# Substitutions in a nanobody against flagellin

The target is flagellin from Alphaproteobacteria.

Target sequence: MLSRAKPRDAYRQASFDARLLGSSRDELVLFCLEDFIDNLGQLELADRRFDHAARSRAITRCVTALTALELGIDRSAEMGATLAQFYGSAKNTLLNSIRQTDQGSVDSMKADFGDIANAFRQAMSG

Starting nanobody, numbered sequentially along the chain: EVQLVESGGGLVQPGGSLRLSCAASGFNFRGRYMSWVRQAPGKGLEWVAVINLVSGTIDYVDSVKGRFTISRDNAKKSLYLQMNSLRAEDTAVYYCARTYRKRRTGTYVIDVRGQGTLVTVSS

Here is the predicted structure of the unmutated complex.
Amino acid sequence: MLSRAKPRDAYRQASFDARLLGSSRDELVLFCLEDFIDNLGQLELADRRFDHAARSRAITRCVTALTALELGIDRSAEMGATLAQFYGSAKNTLLNSIRQTDQGSVDSMKADFGDIANAFRQAMSG
Amino acid sequence: EVQLVESGGGLVQPGGSLRLSCAASGFNFRGRYMSWVRQAPGKGLEWVAVINLVSGTIDYVDSVKGRFTISRDNAKKSLYLQMNSLRAEDTAVYYCARTYRKRRTGTYVIDVRGQGTLVTVSS
Repeated sequence: MLSRAKPRDAYRQASFDARLLGSSRDELVLFCLEDFIDNLGQLELADRRFDHAARSRAITRCVTALTALELGIDRSAEMGATLAQFYGSAKNTLLNSIRQTDQGSVDSMKADFGDIANAFRQAMSG
Repeated sequence: EVQLVESGGGLVQPGGSLRLSCAASGFNFRGRYMSWVRQAPGKGLEWVAVINLVSGTIDYVDSVKGRFTISRDNAKKSLYLQMNSLRAEDTAVYYCARTYRKRRTGTYVIDVRGQGTLVTVSS
């Protein structure tokens, strides 16, 4: 919404201009996708170690990455609604993991997000 | 506690139709990849179809494309397979399966399977 976006807009132009020498939108999206996947790995590690603090941090970082990905969606684009639903469902899965992570769901998310990240990597290098 | 219960199998003539149902319980159905797999007499398991509406995935083995339709009802925690234009080679035990994608290969792996329902296509 505009009230939430104003501080970001003000910093976006000033902070961002020094970094906008390349395809910064695509680079930011790829960064968020890879960050999400990395933090799914941290979630898995925290689960194996029974480390509640690390688990909470990993979930928070996953949700933050998904929120950033959702905010970047062009809703007028053909794939916009589909990606929004995809990111929202992943967020709900993580937030509703009350006692234990469903490892099959984590594995599937890593594969699905990996495919999206690979598509961005290939578009940027080619 | 995780249960998958198939129903709807039976004897049908070539060219006929049949609809398989699977009732799921004990897990978060909405977000999981769900599959139909089958085992013909004396053969190994063959993956038939997979669906995940969250990821937008619906896919089939080539031999059933255009004849079979996988679907699901997340509110009823149910998975379906509509089978049309049935052939003798479709004769098999059909299993409802909860599956996941392996990151390294992207292939589907079964972690829970039902008891199966027999489909016989014969004159």

All structures and changes in binding described here are predictions, not measurements.

Candidate 1. Changing G to I at position 56, in CDR2, is predicted to strengthen binding. The glycine has no steady partner, whereas isoleucine rests against the target's helical T82 and F86, probably helping by covering nonpolar surface. The binder's V54 also trades target S89 for Q85, and its G31 gains a backbone hydrogen bond to target S105. I56 is carried forward.

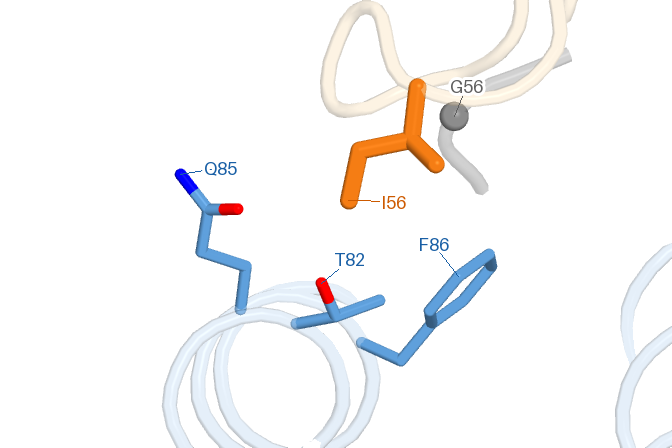
G to I at position 56 beside target T82, Q85 and F86, with the old residue in gray, the new in orange and the target's residues in blue. These views use one predicted model apiece and draw its polar contacts as dashes; the text goes by what most predictions agree on, which may be fewer bonds.

Candidate 2. With G to I at position 31, in CDR1, the nanobody ranks far worse than the best design so far. G31 brings its backbone within hydrogen-bonding reach of target S105, and a branched side chain may not fit so close. The variant cannot be placed reliably, so crowding remains an inference. Glycine stays.

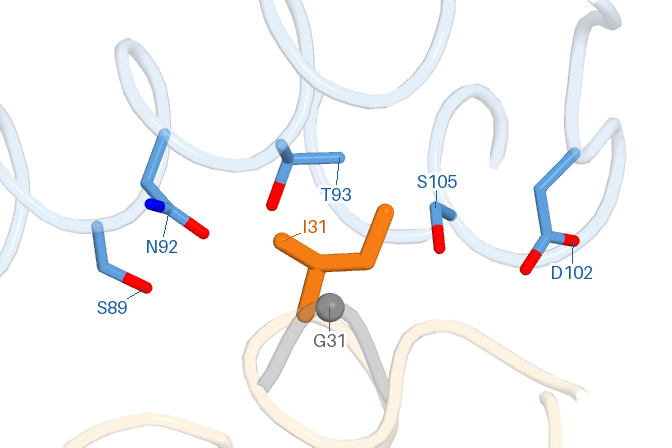
G to I at position 31, laid onto the earlier design's pose, with target S89, N92, T93, D102 and S105.

Candidate 3. Substituting R to Y at position 103, in CDR3, makes the modelled interaction stronger. The arginine forms a salt bridge with target E44 but also lies against target K110, another positive charge. Tyrosine keeps the packing on K110 without the repulsion, which apparently outweighs losing both the salt bridge and the contact between binder I56 and target F86. Y103 is kept.

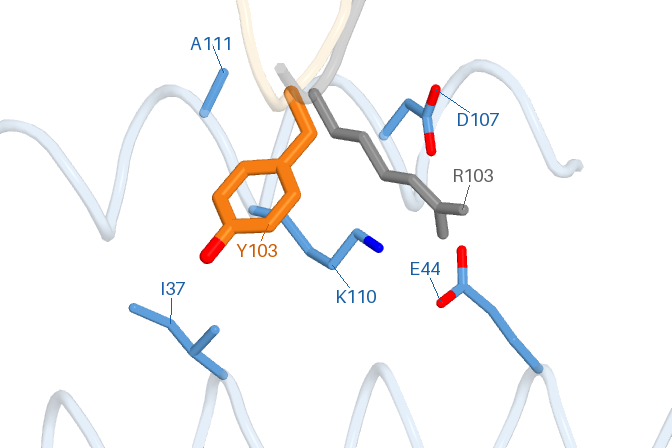
R to Y at position 103, with target I37, E44, D107, K110 and A111.

Candidate 4. R to S at position 101, in CDR3, is predicted to be strongly deleterious. The arginine makes backbone hydrogen bonds to target S108, lies across S108 and A111, and forms salt bridges with D112 and D115 on the same helical face. Serine has neither the reach nor the charge to serve those aspartates, which may be why no dependable binding mode emerges. R101 remains.

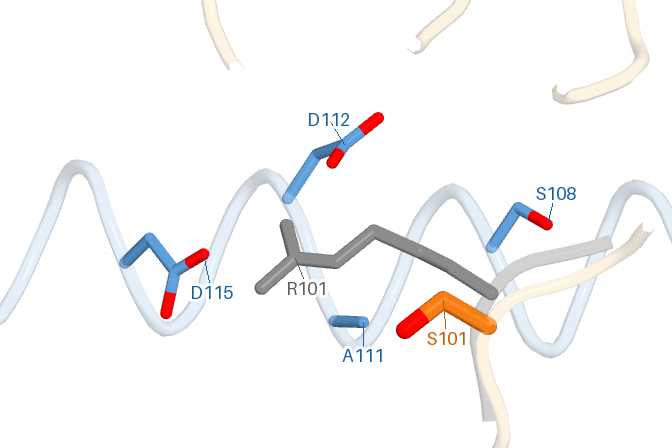
R to S at position 101, with target S108, A111, D112 and D115.

Candidate 5. Changing R to D at position 101 makes the modelled interaction much weaker, and the nanobody's placement becomes uncertain. In the existing pose, a short acidic side chain would face target D112 and D115, presumably turning attraction into repulsion. Since neutral serine also fares badly, losing the arginine may be explanation enough. The substitution is dropped.

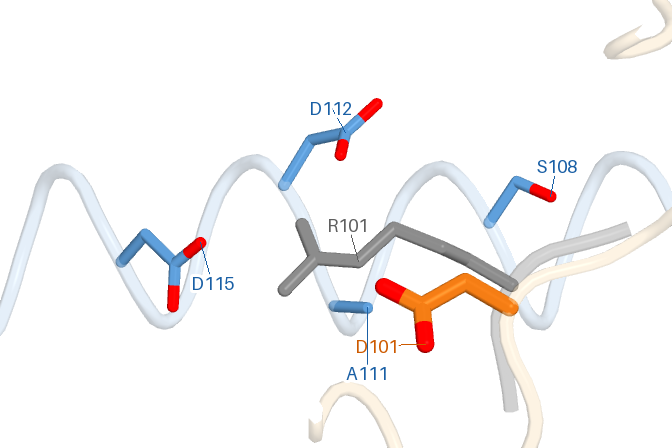
R to D at position 101, laid onto the earlier design's pose, with target S108, A111, D112 and D115.

Candidate 6. R to Y at position 32, in CDR1, ranks far worse. Arginine pairs its charge with the target's loop residue D102 and packs against target G104. Tyrosine touches D102 and hydrogen-bonds to it, but gives up the salt bridge and the G104 contact, the likely costs. Elsewhere, binder I56 regains target F86, while binder R101 loses its packing against target S108. R32 is retained.

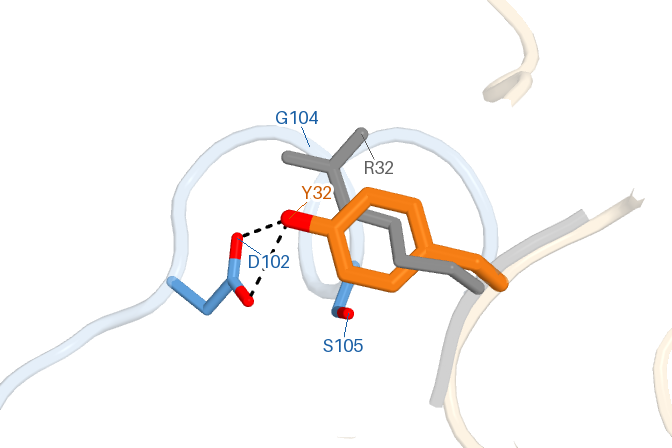
R to Y at position 32, with target D102, G104 and S105.

Candidate 7. Substituting Y to F at position 33, in CDR1, is predicted to weaken binding greatly. The tyrosine sits against target S108 and D112 and hydrogen-bonds to D112. Phenylalanine lacks only the hydroxyl, yet yields no convincing complex, which suggests that the hydrogen bond matters and the ring alone is insufficient. Tyrosine stays.

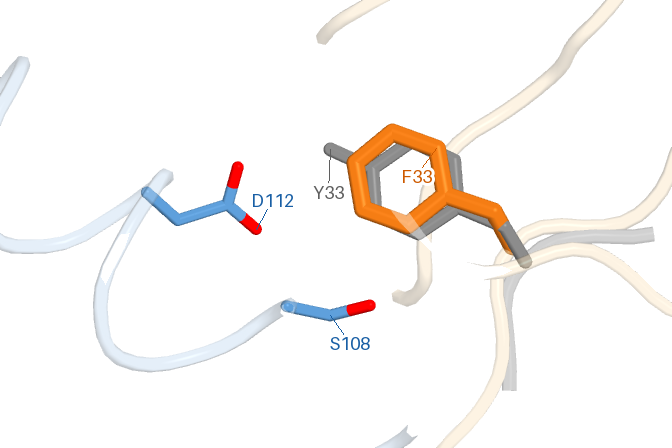
Y to F at position 33, with target S108 and D112.

Candidate 8. With Y to L at position 100, in CDR3, the modelled interaction gets much weaker. The tyrosine lies over target G104 and D107, where the glycine's missing side chain plausibly leaves a shallow surface suited to a flat ring. Shorter, branched leucine may cover it poorly, though its pose is too uncertain to confirm this. Y100 is kept.

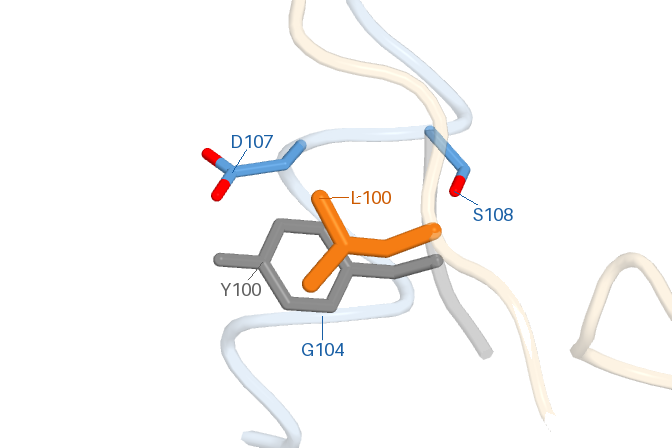
Y to L at position 100, with target G104, D107 and S108.

Candidate 9. Changing R to L at position 32 is predicted to be highly deleterious. Leucine can offer target D102 neither a salt bridge nor a hydrogen bond, and the nanobody no longer settles into a trustworthy pose. A purely nonpolar side chain seems a poor neighbour for this carboxylate, and arginine remains.

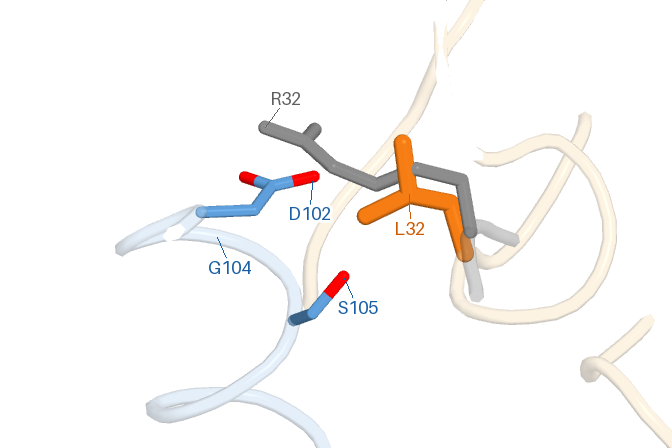
R to L at position 32, with target D102, G104 and S105.

Candidate 10. L to P at position 53, in CDR2, ranks better. Leucine only grazes target S89 and T93, and proline only grazes S89, so the direct contacts do not explain the gain. Binder I56 does recover its packing against target F86, so the benefit may come through the shape of the loop. P53 joins I56 and Y103 in the best design so far.

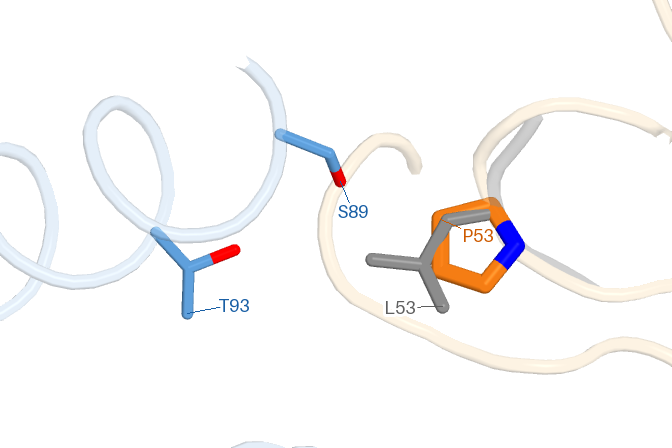
L to P at position 53, with target S89 and T93.

Candidate 11. Substituting P to N at position 53 is predicted to be roughly neutral. Asparagine brushes target S89 and T93, much as leucine does, while proline brushes S89 alone. Because asparagine does about as well, proline's rigidity is unlikely to be the whole story, and removing the larger, nonpolar leucine may be what helps. P53 stays.

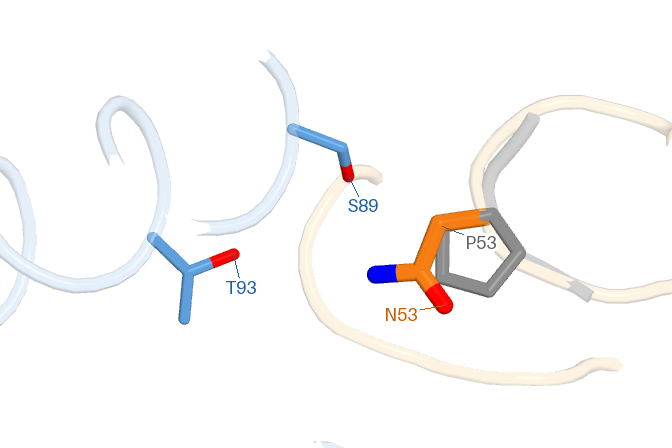
P to N at position 53, with target S89 and T93.

Candidate 12. With R to H at position 32, predicted binding weakens sharply. Histidine hydrogen-bonds to target D102, but arginine's salt bridge and its packing against target G104 are gone. Histidine is shorter and mostly uncharged at neutral pH, and its hydrogen bond appears to be a poor replacement for the ion pair. It is not adopted.

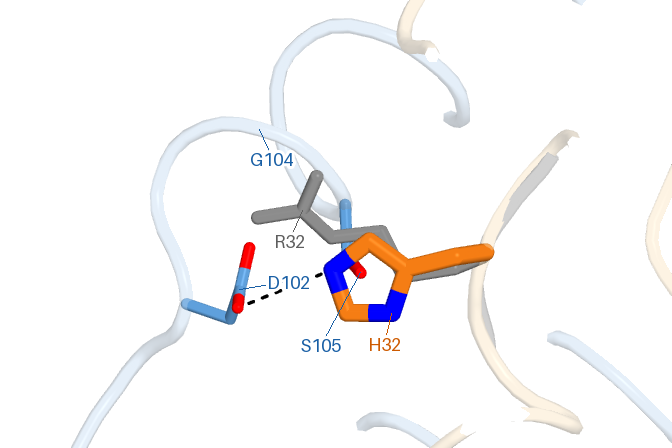
R to H at position 32, with target D102, G104 and S105.

Candidate 13. R to Y at position 32, now in a nanobody carrying P53, ranks worse than the best design so far. Tyrosine again hydrogen-bonds to target D102 and rests against it, and this time also preserves the contact with target G104. That may soften the penalty relative to candidate 6, but the salt bridge is still missing. R32 is kept.

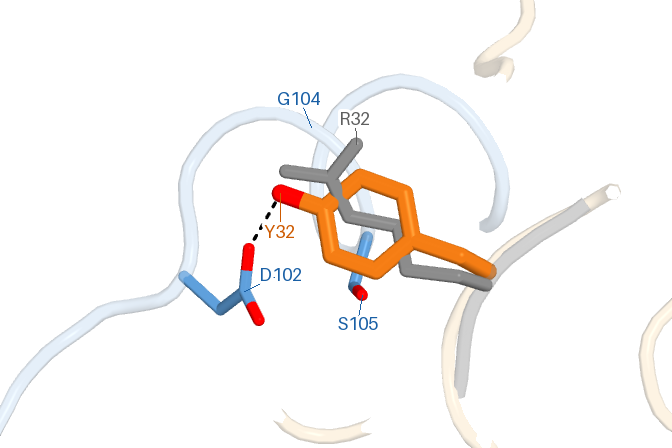
R to Y at position 32, with target D102, G104 and S105.

Candidate 14. Changing N to L at position 52, in CDR2, makes the modelled interaction weaker. Asparagine scarcely reaches target F86, whereas leucine packs against it and the binding pose shifts. The new hydrophobic contact looks attractive locally, but accommodating it may compromise the fit elsewhere. N52 remains.

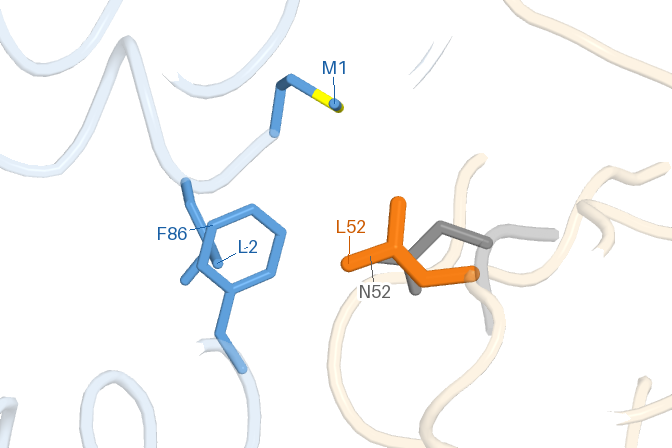
N to L at position 52, with target M1, L2 and F86.

Candidate 15. With Y to N at position 100, the nanobody ranks far worse. Asparagine still meets target G104 but loses tyrosine's contact with target D107. Taken with the leucine result, this suggests that the site needs the reach and breadth of a ring, whether the smaller alternative is polar or nonpolar. Y100 stays.

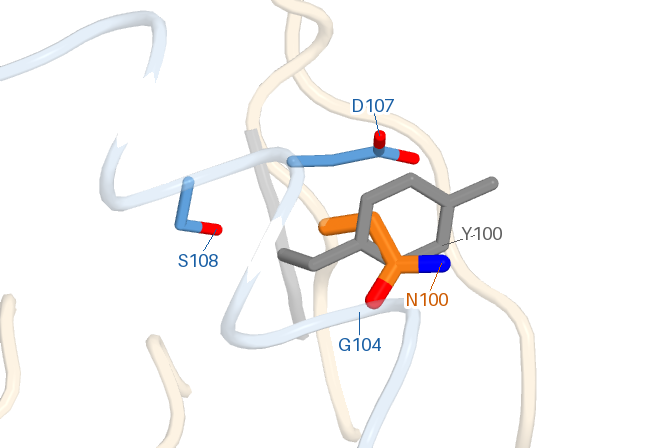
Y to N at position 100, with target G104, D107 and S108.

Candidate 16. G to V at position 31 is predicted to weaken binding. Valine packs against target T93, D102 and S105, but glycine's backbone hydrogen bond to S105 disappears. The binder's N28 and V54 also lose target N96 and Q85, respectively, and its R101 loses the backbone-to-backbone hydrogen bond with target S108. Added bulk here seems to unseat contacts in all three CDRs. G31 is retained.

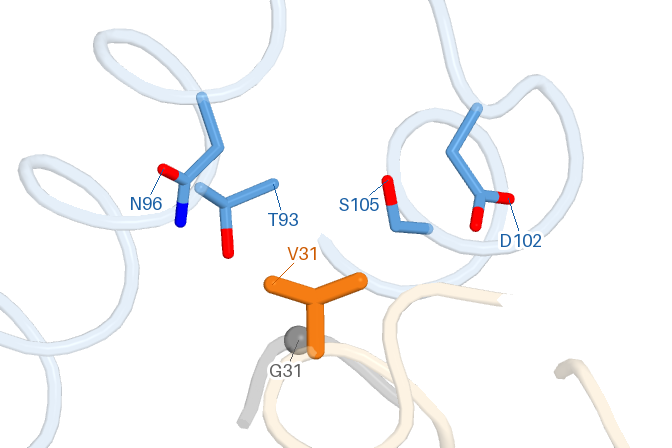
G to V at position 31, with target T93, N96, D102 and S105.

The best design overall is candidate 10, which combines G to I at position 56, R to Y at position 103 and L to P at position 53. It ranks far better than the start, and its interface is predicted with confidence.

Final sequence: EVQLVESGGGLVQPGGSLRLSCAASGFNFRGRYMSWVRQAPGKGLEWVAVINPVSITIDYVDSVKGRFTISRDNAKKSLYLQMNSLRAEDTAVYYCARTYRKYRTGTYVIDVRGQGTLVTVSS

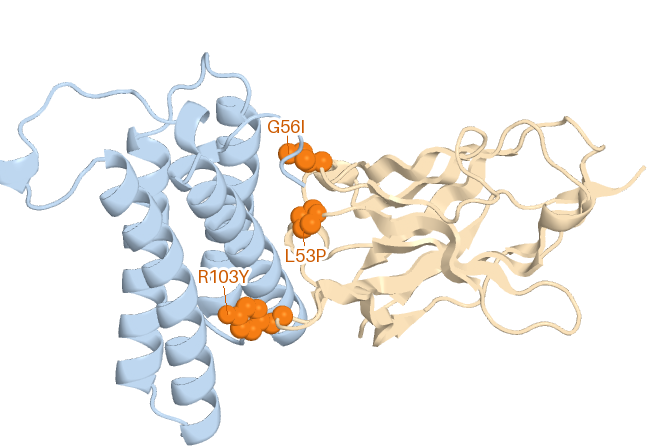
The whole final complex, with the target in pale blue, the binder in pale orange and the side chains that differ from the start as orange spheres.

The predictions favor a binder that matches the target's acidic stretch from D102 to D115. That means arginine at binder position 32 for target D102, arginine at 101 for D112 and D115, tyrosine at 33 to hydrogen-bond to D112, and tyrosine at 100 to cover G104 and D107. Every replacement tried at these positions ranks worse, usually by a wide margin.

Around that core, they favor glycine at binder position 31, a hydrophobic isoleucine at 56 against target T82, Q85 and F86, and an uncharged tyrosine at 103 against target K110. Position 53 makes little contact and does better with proline or asparagine than with leucine. They disfavor a positive charge beside target K110, and added bulk at binder positions 31 or 52, where extra local packing appears to cost more across the interface than it gains.